Substitutions in a minibinder against a Motilimonas DUF6892 protein

The target is a DUF6892 domain-containing protein from Motilimonas.

Target sequence: MPTIELDKKLKYLVIEALSAKSAMQPQLNAIALKQYHREYHQDNSRYDYYDLIPEIAQQYDQVTIADDLYSKVRSLSAECCEVHFNMMPAWDGEGDDFSPESLLGLELLTQLETIEFVAFDNVHDQTPLLVLPNLKRISEHSGLQPKIIAALRAKGVKVS

Starting binder sequence: KKRLDRLVNDTEKVISDKNSSKRILKKYLKKLENWLEYDPSDDEEDKEILKSLMDKLKKAIAKN

This is the structural model for those sequences.
């Protein structure tokens, strides 16, 4: 098992990308959603409308990703991430609640081809994008540094 | 039912807004699906409102 821990918000995107894999299903099916969402959907809920539900986030934080699954990730997307909605039912994508803060560990995704709807505004070191051997496209993004865009395009990555 | 009313109102606004992207419409569809799945209420009128909005969202998504 790798000892490198992904950025928490990057990990959520990886979990989403792997969510249909049978190897992930036991852990994901064990996440207790119902009791917290039933509370959230009441007017007298202890959660505010835009709250992240911490009890659900804690369970996602405990999910482990087997080493051999990283190479099965071909796409990362924050378009309609179920993991995000499970943690924050009012999530609308307008803030940076799920924007990665680091790309450390991204290089484990050796088969990653596309990244879409990801904001990089909070990532200081964007150079892990440059070492992805199979990256072909980044679309619907924000916050990529001009030097990173130029380097990606020089490698033949479509950046739009 | 302030939370439901807020969700319904916001959903109607994104459906009527000509500038709404397929992406935002899909996000609201997910919100309604979650509400319907986890709603502790037995209120059938509320369920019919949500299902009606979900149909409208699906049609709006299909139009692009």

All structures and binding effects described here are computed, not measured.

1. The first mutant is Arg3→Lys/Asp39→Ser. Arg3, in the binder's first helix, hydrogen bonds to the backbone of target Tyr40 and Tyr47, rests against Tyr49, and bonds through its own backbone to Asp43. Asp39, in a binder loop, has no lasting contact. The modelled interaction gets stronger, and both substitutions are kept. Lys3 retains the arginine's partners, adds hydrogen bonds to target Ser45 and the Gln42 backbone, and lies against Asp48. Binder Leu7 now meets target Tyr49, while Ser39 only grazes target His41. Lysine probably fits this acidic target loop better, though the two changes were not tested separately.

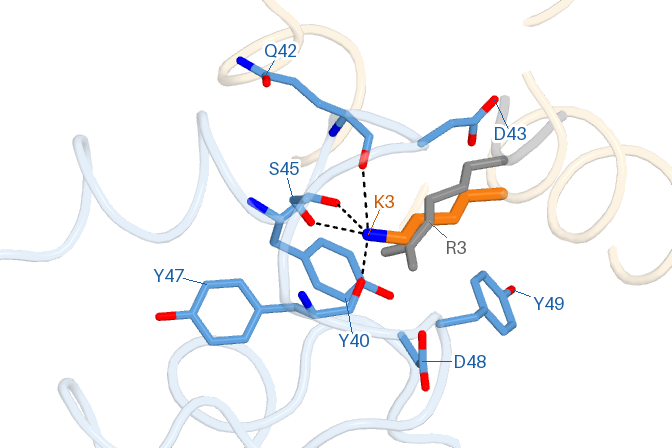
Arg3→Lys, with the old side chain in gray, the new one in orange, and target residues including Tyr40, Gln42, Ser45 and Tyr47 in blue. Throughout, dashed lines are the polar contacts of just the one model drawn; the description keeps to bonds found in a majority of the models.

2. Arg6→Ile replaces a first-helix residue that leans on target Tyr49. The substitution is computed to be favorable and is carried forward. Ile6 has the same partner, so no new contact explains the gain, but a compact nonpolar side chain may suit the aromatic ring better than a flexible, charged one.

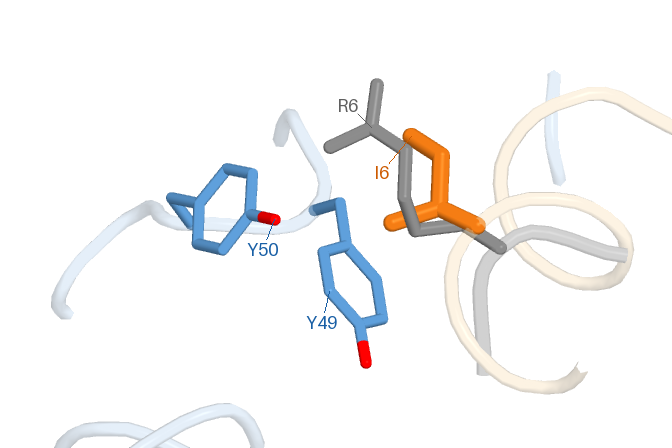
Arg6→Ile beside target Tyr49 and Tyr50.

3. Lys1→Leu alters the binder's first residue, which only brushes target Asp43. The predicted effect is neutral relative to the best design so far, so Lys1 stays. Leu1 finds no steady partner, and binder Lys2 trades its backbone hydrogen bond to target Asp43 for simple contact. This terminal side chain seems to contribute little.

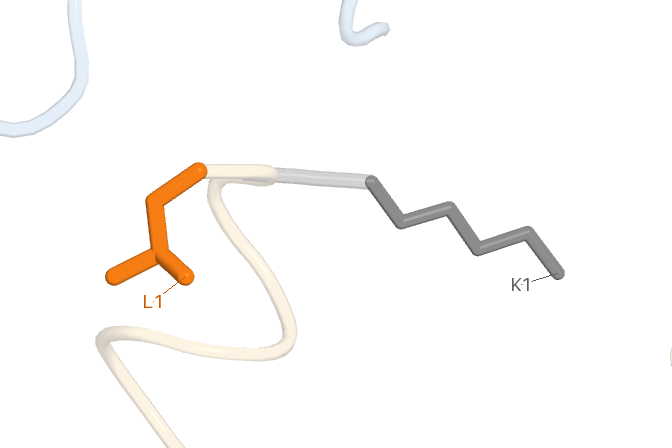
Lys1→Leu, with the old binder laid onto the new pose and no target residue near enough to draw.

4. Trp35→Val shrinks a second-helix residue that sits against target His41. The modelled interaction gets weaker, and tryptophan is retained. Valine hardly reaches the histidine, and binder Lys2 and Lys3 lose their hydrogen bonds to target Asp43, with Lys3 also releasing the Gln42 backbone. The large ring may both cover His41 and help align the binder with the surrounding target loop.

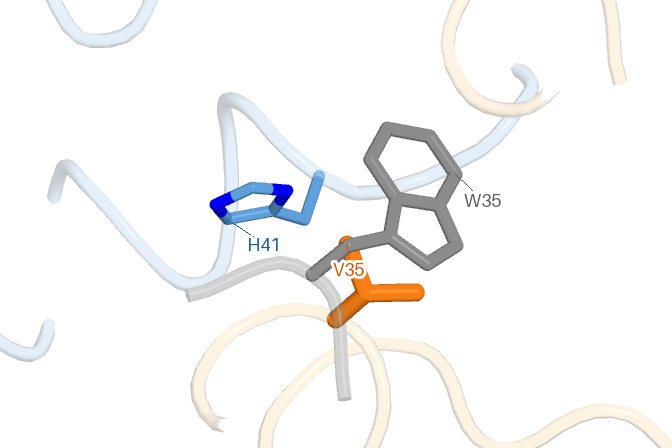
Trp35→Val next to target His41.

5. Lys3→Met/Leu7→Lys changes two first-helix residues. Lys3 hydrogen bonds along the target stretch from Tyr40 to Tyr47, and both residues touch target Tyr49. The predicted effect is strongly negative, and the pair is discarded. The binder can no longer be placed reliably, so its new contacts are unknown. Methionine cannot donate lysine's side-chain hydrogen bonds, and Lys7 puts a charge at a formerly nonpolar contact; either or both could be responsible.

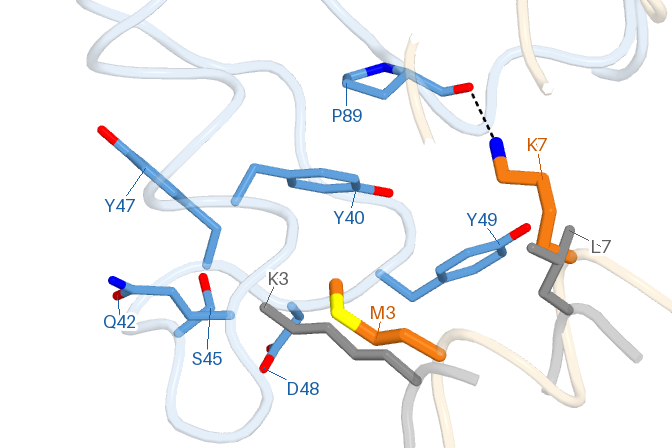
Lys3→Met/Leu7→Lys among target residues including Tyr40, Ser45, Tyr49 and Pro89.

6. Lys26→Asp/Trp35→Ile acts on the second helix, where Lys26 skims target Cys80 and Trp35 covers target His41. This mutant is computed to be highly unfavorable and is dropped. No dependable binding arrangement emerges. Losing the tryptophan ring plausibly hurts, as with valine, and Asp26 might be repelled by target Glu79 and Glu82, but their shares cannot be separated.

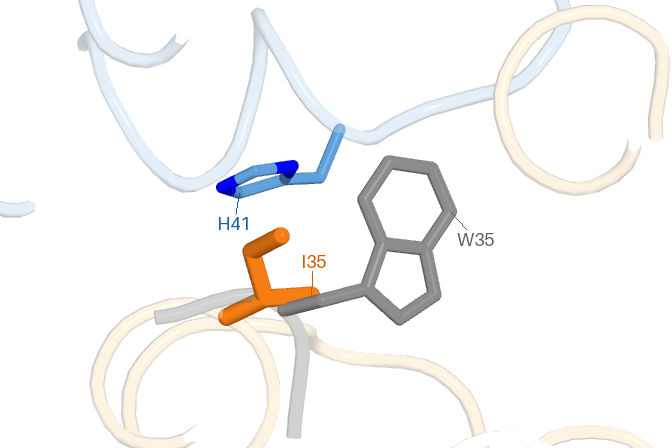
Trp35→Ile alongside target His41.

7. Lys3→Arg/Ser39→Thr revisits Lys3, with its hydrogen bonds into the target loop, and Ser39, at the fringe of target His41. The modelled interaction gets weaker, so neither substitution is adopted. Arg3 lacks the bonds to target Gln42, Asp43 and Ser45, and Thr39 has no stable contact. Binder Lys27 also loses its contact with target Trp91 and its bond to the Asp92 backbone. This supports a preference for lysine at position 3, although position 39 again changes with it.

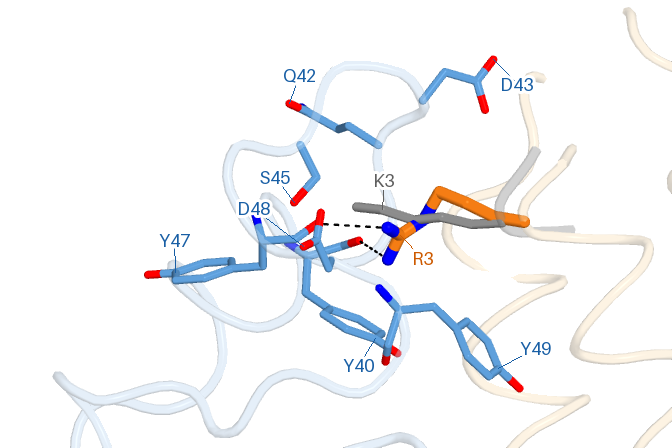
Lys3→Arg with target residues including Gln42, Asp43, Ser45 and Tyr49.

8. Lys2→Met changes a first-helix residue whose backbone hydrogen bonds to target Asp43. Predicted binding is about the same, and Lys2 remains. Methionine makes the same bond, as expected for an interaction that does not use the side chain.

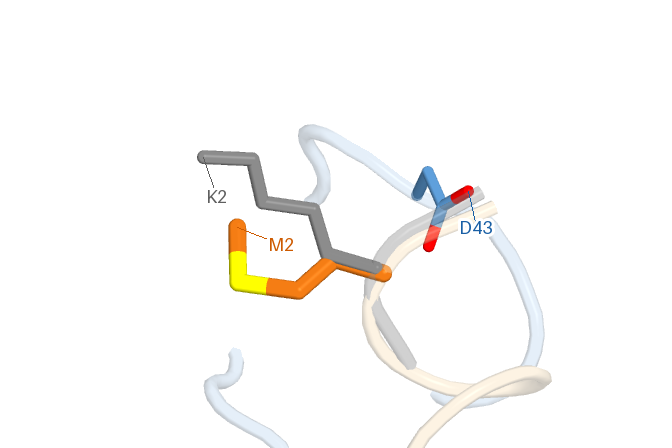
Lys2→Met near target Asp43.

9. Asn34→Ser shortens a second-helix residue in marginal contact with target His41. The substitution is computed to be neutral and is not kept. Serine touches the histidine just as lightly, suggesting that neither small polar residue adds much here.

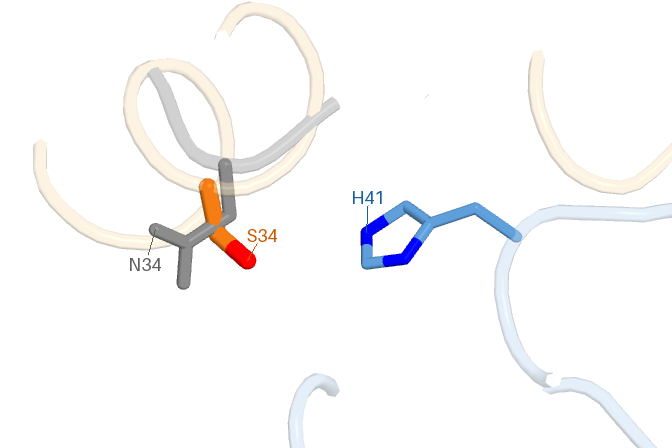
Asn34→Ser near target His41.

10. Asn34→Leu makes the same position, at the edge of target His41, nonpolar. The predicted effect is positive, and this becomes the best design so far. Leu34 settles against target Pro89, although binder Ile24 loses contact with target Asp92. The gain probably comes from covering the proline's hydrocarbon ring, a job poorly suited to asparagine or serine.

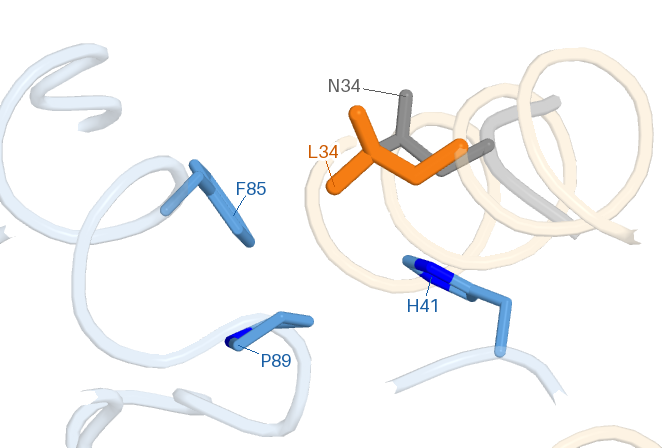
Asn34→Leu with target His41, Phe85 and Pro89.

11. Tyr38→Asn removes a ring at the end of the second helix that lies across target Lys34, His37, Arg38 and His41. The change is computed to be unfavorable, so tyrosine stays. Asn38 hydrogen bonds to target His37 but leaves the other partners, and among further shifts, binder Pro40 parts from target Gln42. A new hydrogen bond apparently does not repay the loss of a broad contact surface.

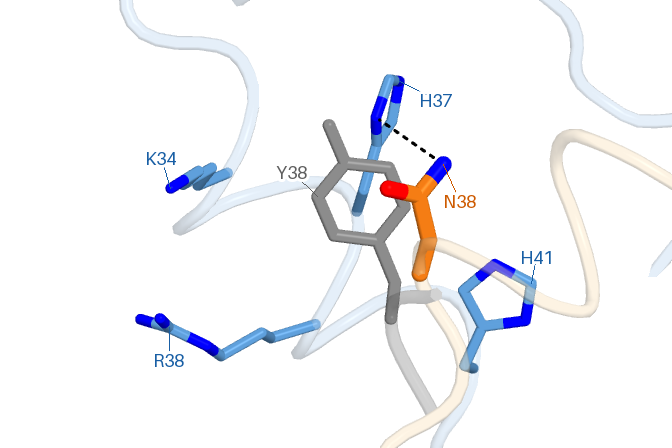
Tyr38→Asn facing target Lys34, His37, Arg38 and His41.

12. Lys31→Gln replaces a second-helix residue that bonds to the backbone of target Ala90 and touches Asp92. The modelled interaction gets stronger, and glutamine is carried forward. It keeps the Ala90 bond and adds one to the target Trp91 backbone, perhaps because its amide can both donate and accept hydrogen bonds. Elsewhere, binder Lys3 and Ile6 gain contact with target Gln42 and Tyr50, respectively, and binder Arg23 leaves target Glu79 for a salt bridge with Glu140.

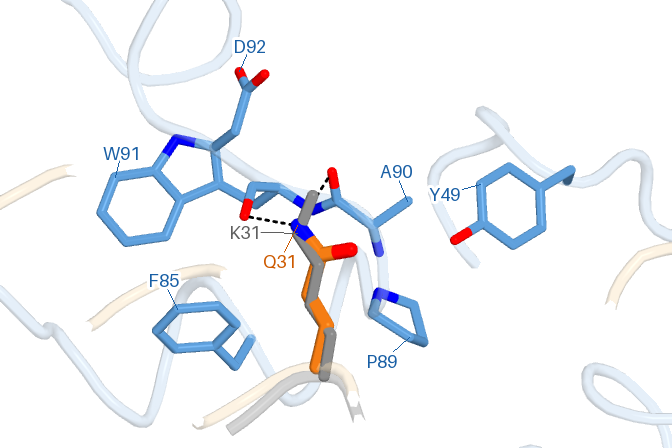
Lys31→Gln with target residues including Ala90, Trp91 and Asp92.

13. Leu34→Tyr enlarges a residue that now rests on target Phe85 and Pro89. The modelled interaction is essentially unchanged, and leucine is retained. Tyrosine keeps Phe85 but exchanges Pro89 for target His37 and Asn86, hydrogen bonding to the latter. The trade seems even, so a longer list of partners need not mean stronger predicted binding.

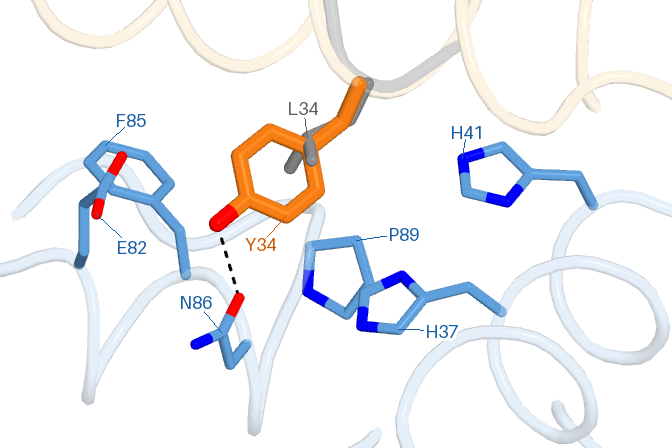
Leu34→Tyr among target residues including His37, Phe85, Asn86 and Pro89.

14. Lys27→Phe alters a second-helix residue that bonds to the backbone of target Glu79 and runs along Phe85, Trp91, Asp92 and Gly93. The predicted effect is neutral, leaving the best design so far in place. Phe27 touches target Cys80, Phe85, Asp92 and Gly93, while binder Arg23 moves from target Glu140 to the backbone of Ala78 and Glu79. These gains may just offset the losses, which include contacts made by binder Ile6 and Ile24.

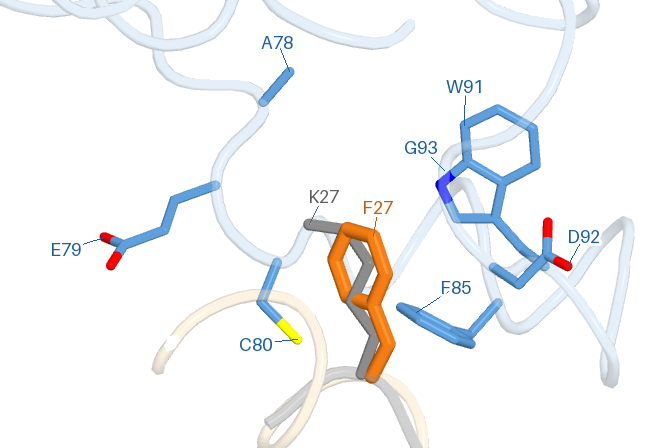
Lys27→Phe with target residues including Glu79, Cys80, Phe85 and Asp92.

15. Ile24→Gln puts a polar side chain where the second helix meets target Glu94. Computed binding hardly moves, and Ile24 stays. Glutamine makes only glancing contact with target Asp92 and Glu94, which suggests that close contact here is dispensable.

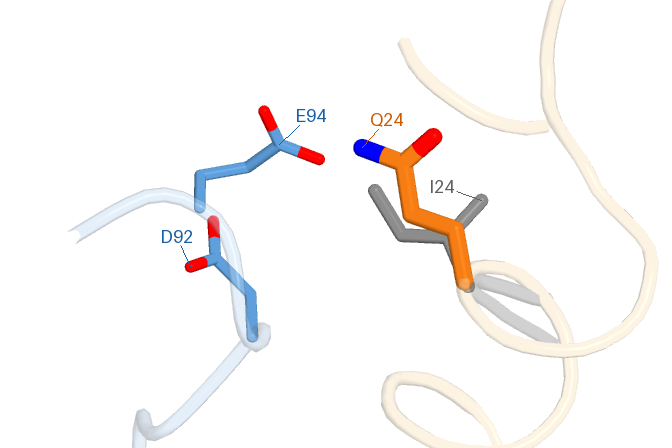
Ile24→Gln beside target Asp92 and Glu94.

16. Lys2→Ser trims a residue that currently lies against target Asp43. This mutant is computed to be neutral and is set aside. Serine scarcely reaches the aspartate. Together with the methionine result, this implies that position 2 needs neither length nor charge.

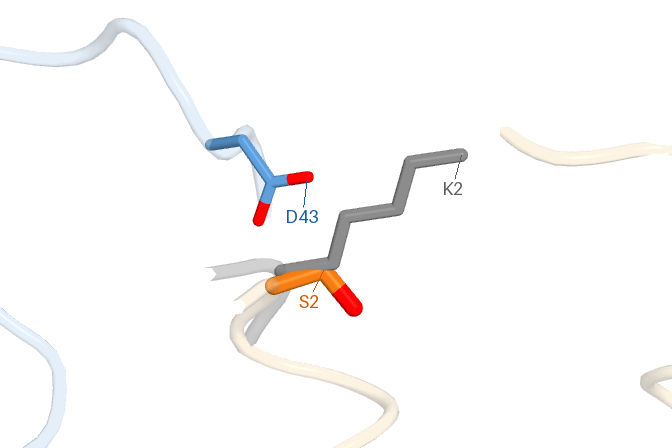
Lys2→Ser beside target Asp43.

17. Lys27→Ile returns to the lysine that spans target Glu79, Phe85 and Trp91 through Gly93. The predicted effect is positive, and isoleucine is adopted. Ile27 nestles against target Phe85 and Asp92. Binder Arg23 again swaps target Glu140 for the Ala78 and Glu79 backbone, while binder Ile6 and Asp10 let go of target Tyr50. Phenylalanine produced the same Arg23 shift without a gain, so that shift alone is no explanation. Isoleucine's compact, branched shape may simply fit better.

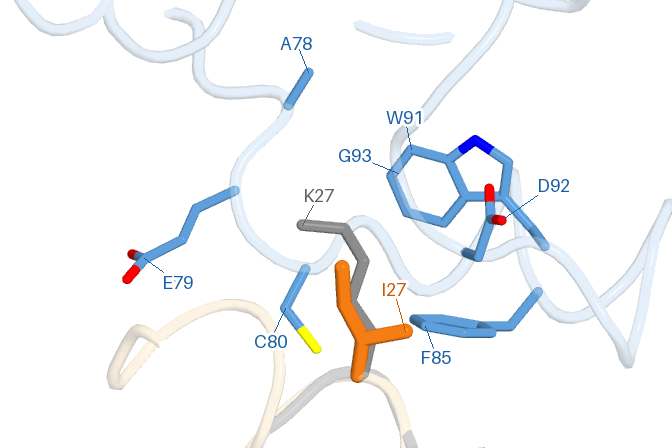
Lys27→Ile with target residues including Ala78, Glu79, Phe85 and Asp92.

18. Leu34→Tyr/Lys51→Arg combines a change at Leu34, now touching target His37, Phe85 and Pro89, with one at a third-helix residue that has no regular target partner. The modelled interaction stays about level, and neither is kept. Tyr34 again trades target Pro89 for Asn86, and Arg51 remains unengaged. Binder Asp10, Arg23 and Tyr28 gain contacts, while binder Tyr38 loses target His41, apparently with no net benefit.

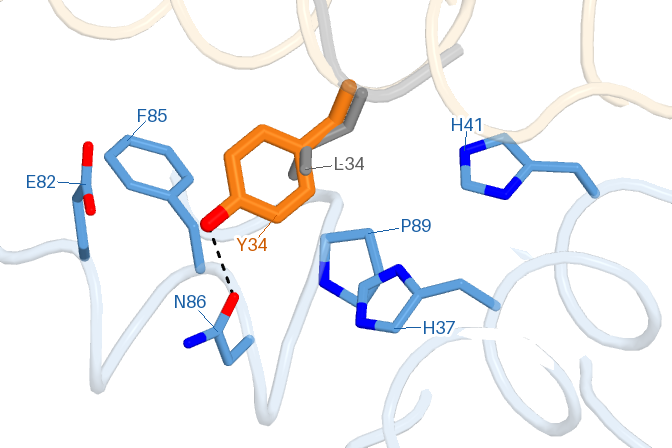
Leu34→Tyr with target residues including His37, His41, Phe85 and Asn86.

The best design overall is mutant 17, which carries Arg3→Lys/Arg6→Ile/Lys27→Ile/Lys31→Gln/Asn34→Leu/Asp39→Ser. Its modelled interaction is far stronger than that of the starting binder, and its interface is predicted with confidence.

Final binder sequence: KKKLDILVNDTEKVISDKNSSKRILKIYLKQLELWLEYSPSDDEEDKEILKSLMDKLKKAIAKN

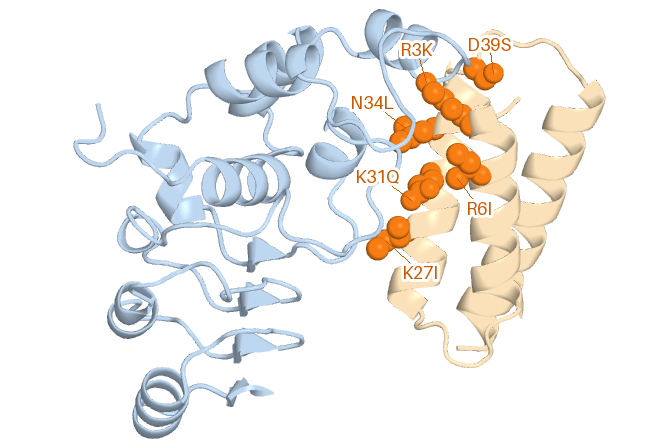
The final complex, with the target in pale blue, the binder in pale orange, and side chains that differ from the start as orange spheres.

On the binder's first helix, the predictions favor lysine at position 3, hydrogen bonding to target Ser45 and the backbone of Tyr40, Gln42 and Tyr47, although it was only ever changed alongside another residue. Nearby, nonpolar Ile6 and Leu7 cover target Tyr49.

On the second helix, they favor isoleucine at 27 against target Phe85, glutamine at 31 for the backbone of target Ala90 and Trp91, and a sizable, mostly nonpolar residue at 34, where leucine and tyrosine fare alike. Large aromatic rings are preferred at 35 and 38, against target His41 and the adjoining helix. Binder Arg23 bonds to the target backbone at Ala78 and Glu79, and binder Lys30 forms a salt bridge with target Glu82, but neither was varied.

The predictions argue against shrinking the rings at binder positions 35 and 38 or disturbing the Lys3 and Leu7 pair, and they are indifferent to the substitutions tried at 1, 2 and 24. Although the site has many acidic residues, uncharged replacements at binder positions 6, 27 and 31 each improve predicted binding, which suggests that local fit matters more there than positive charge.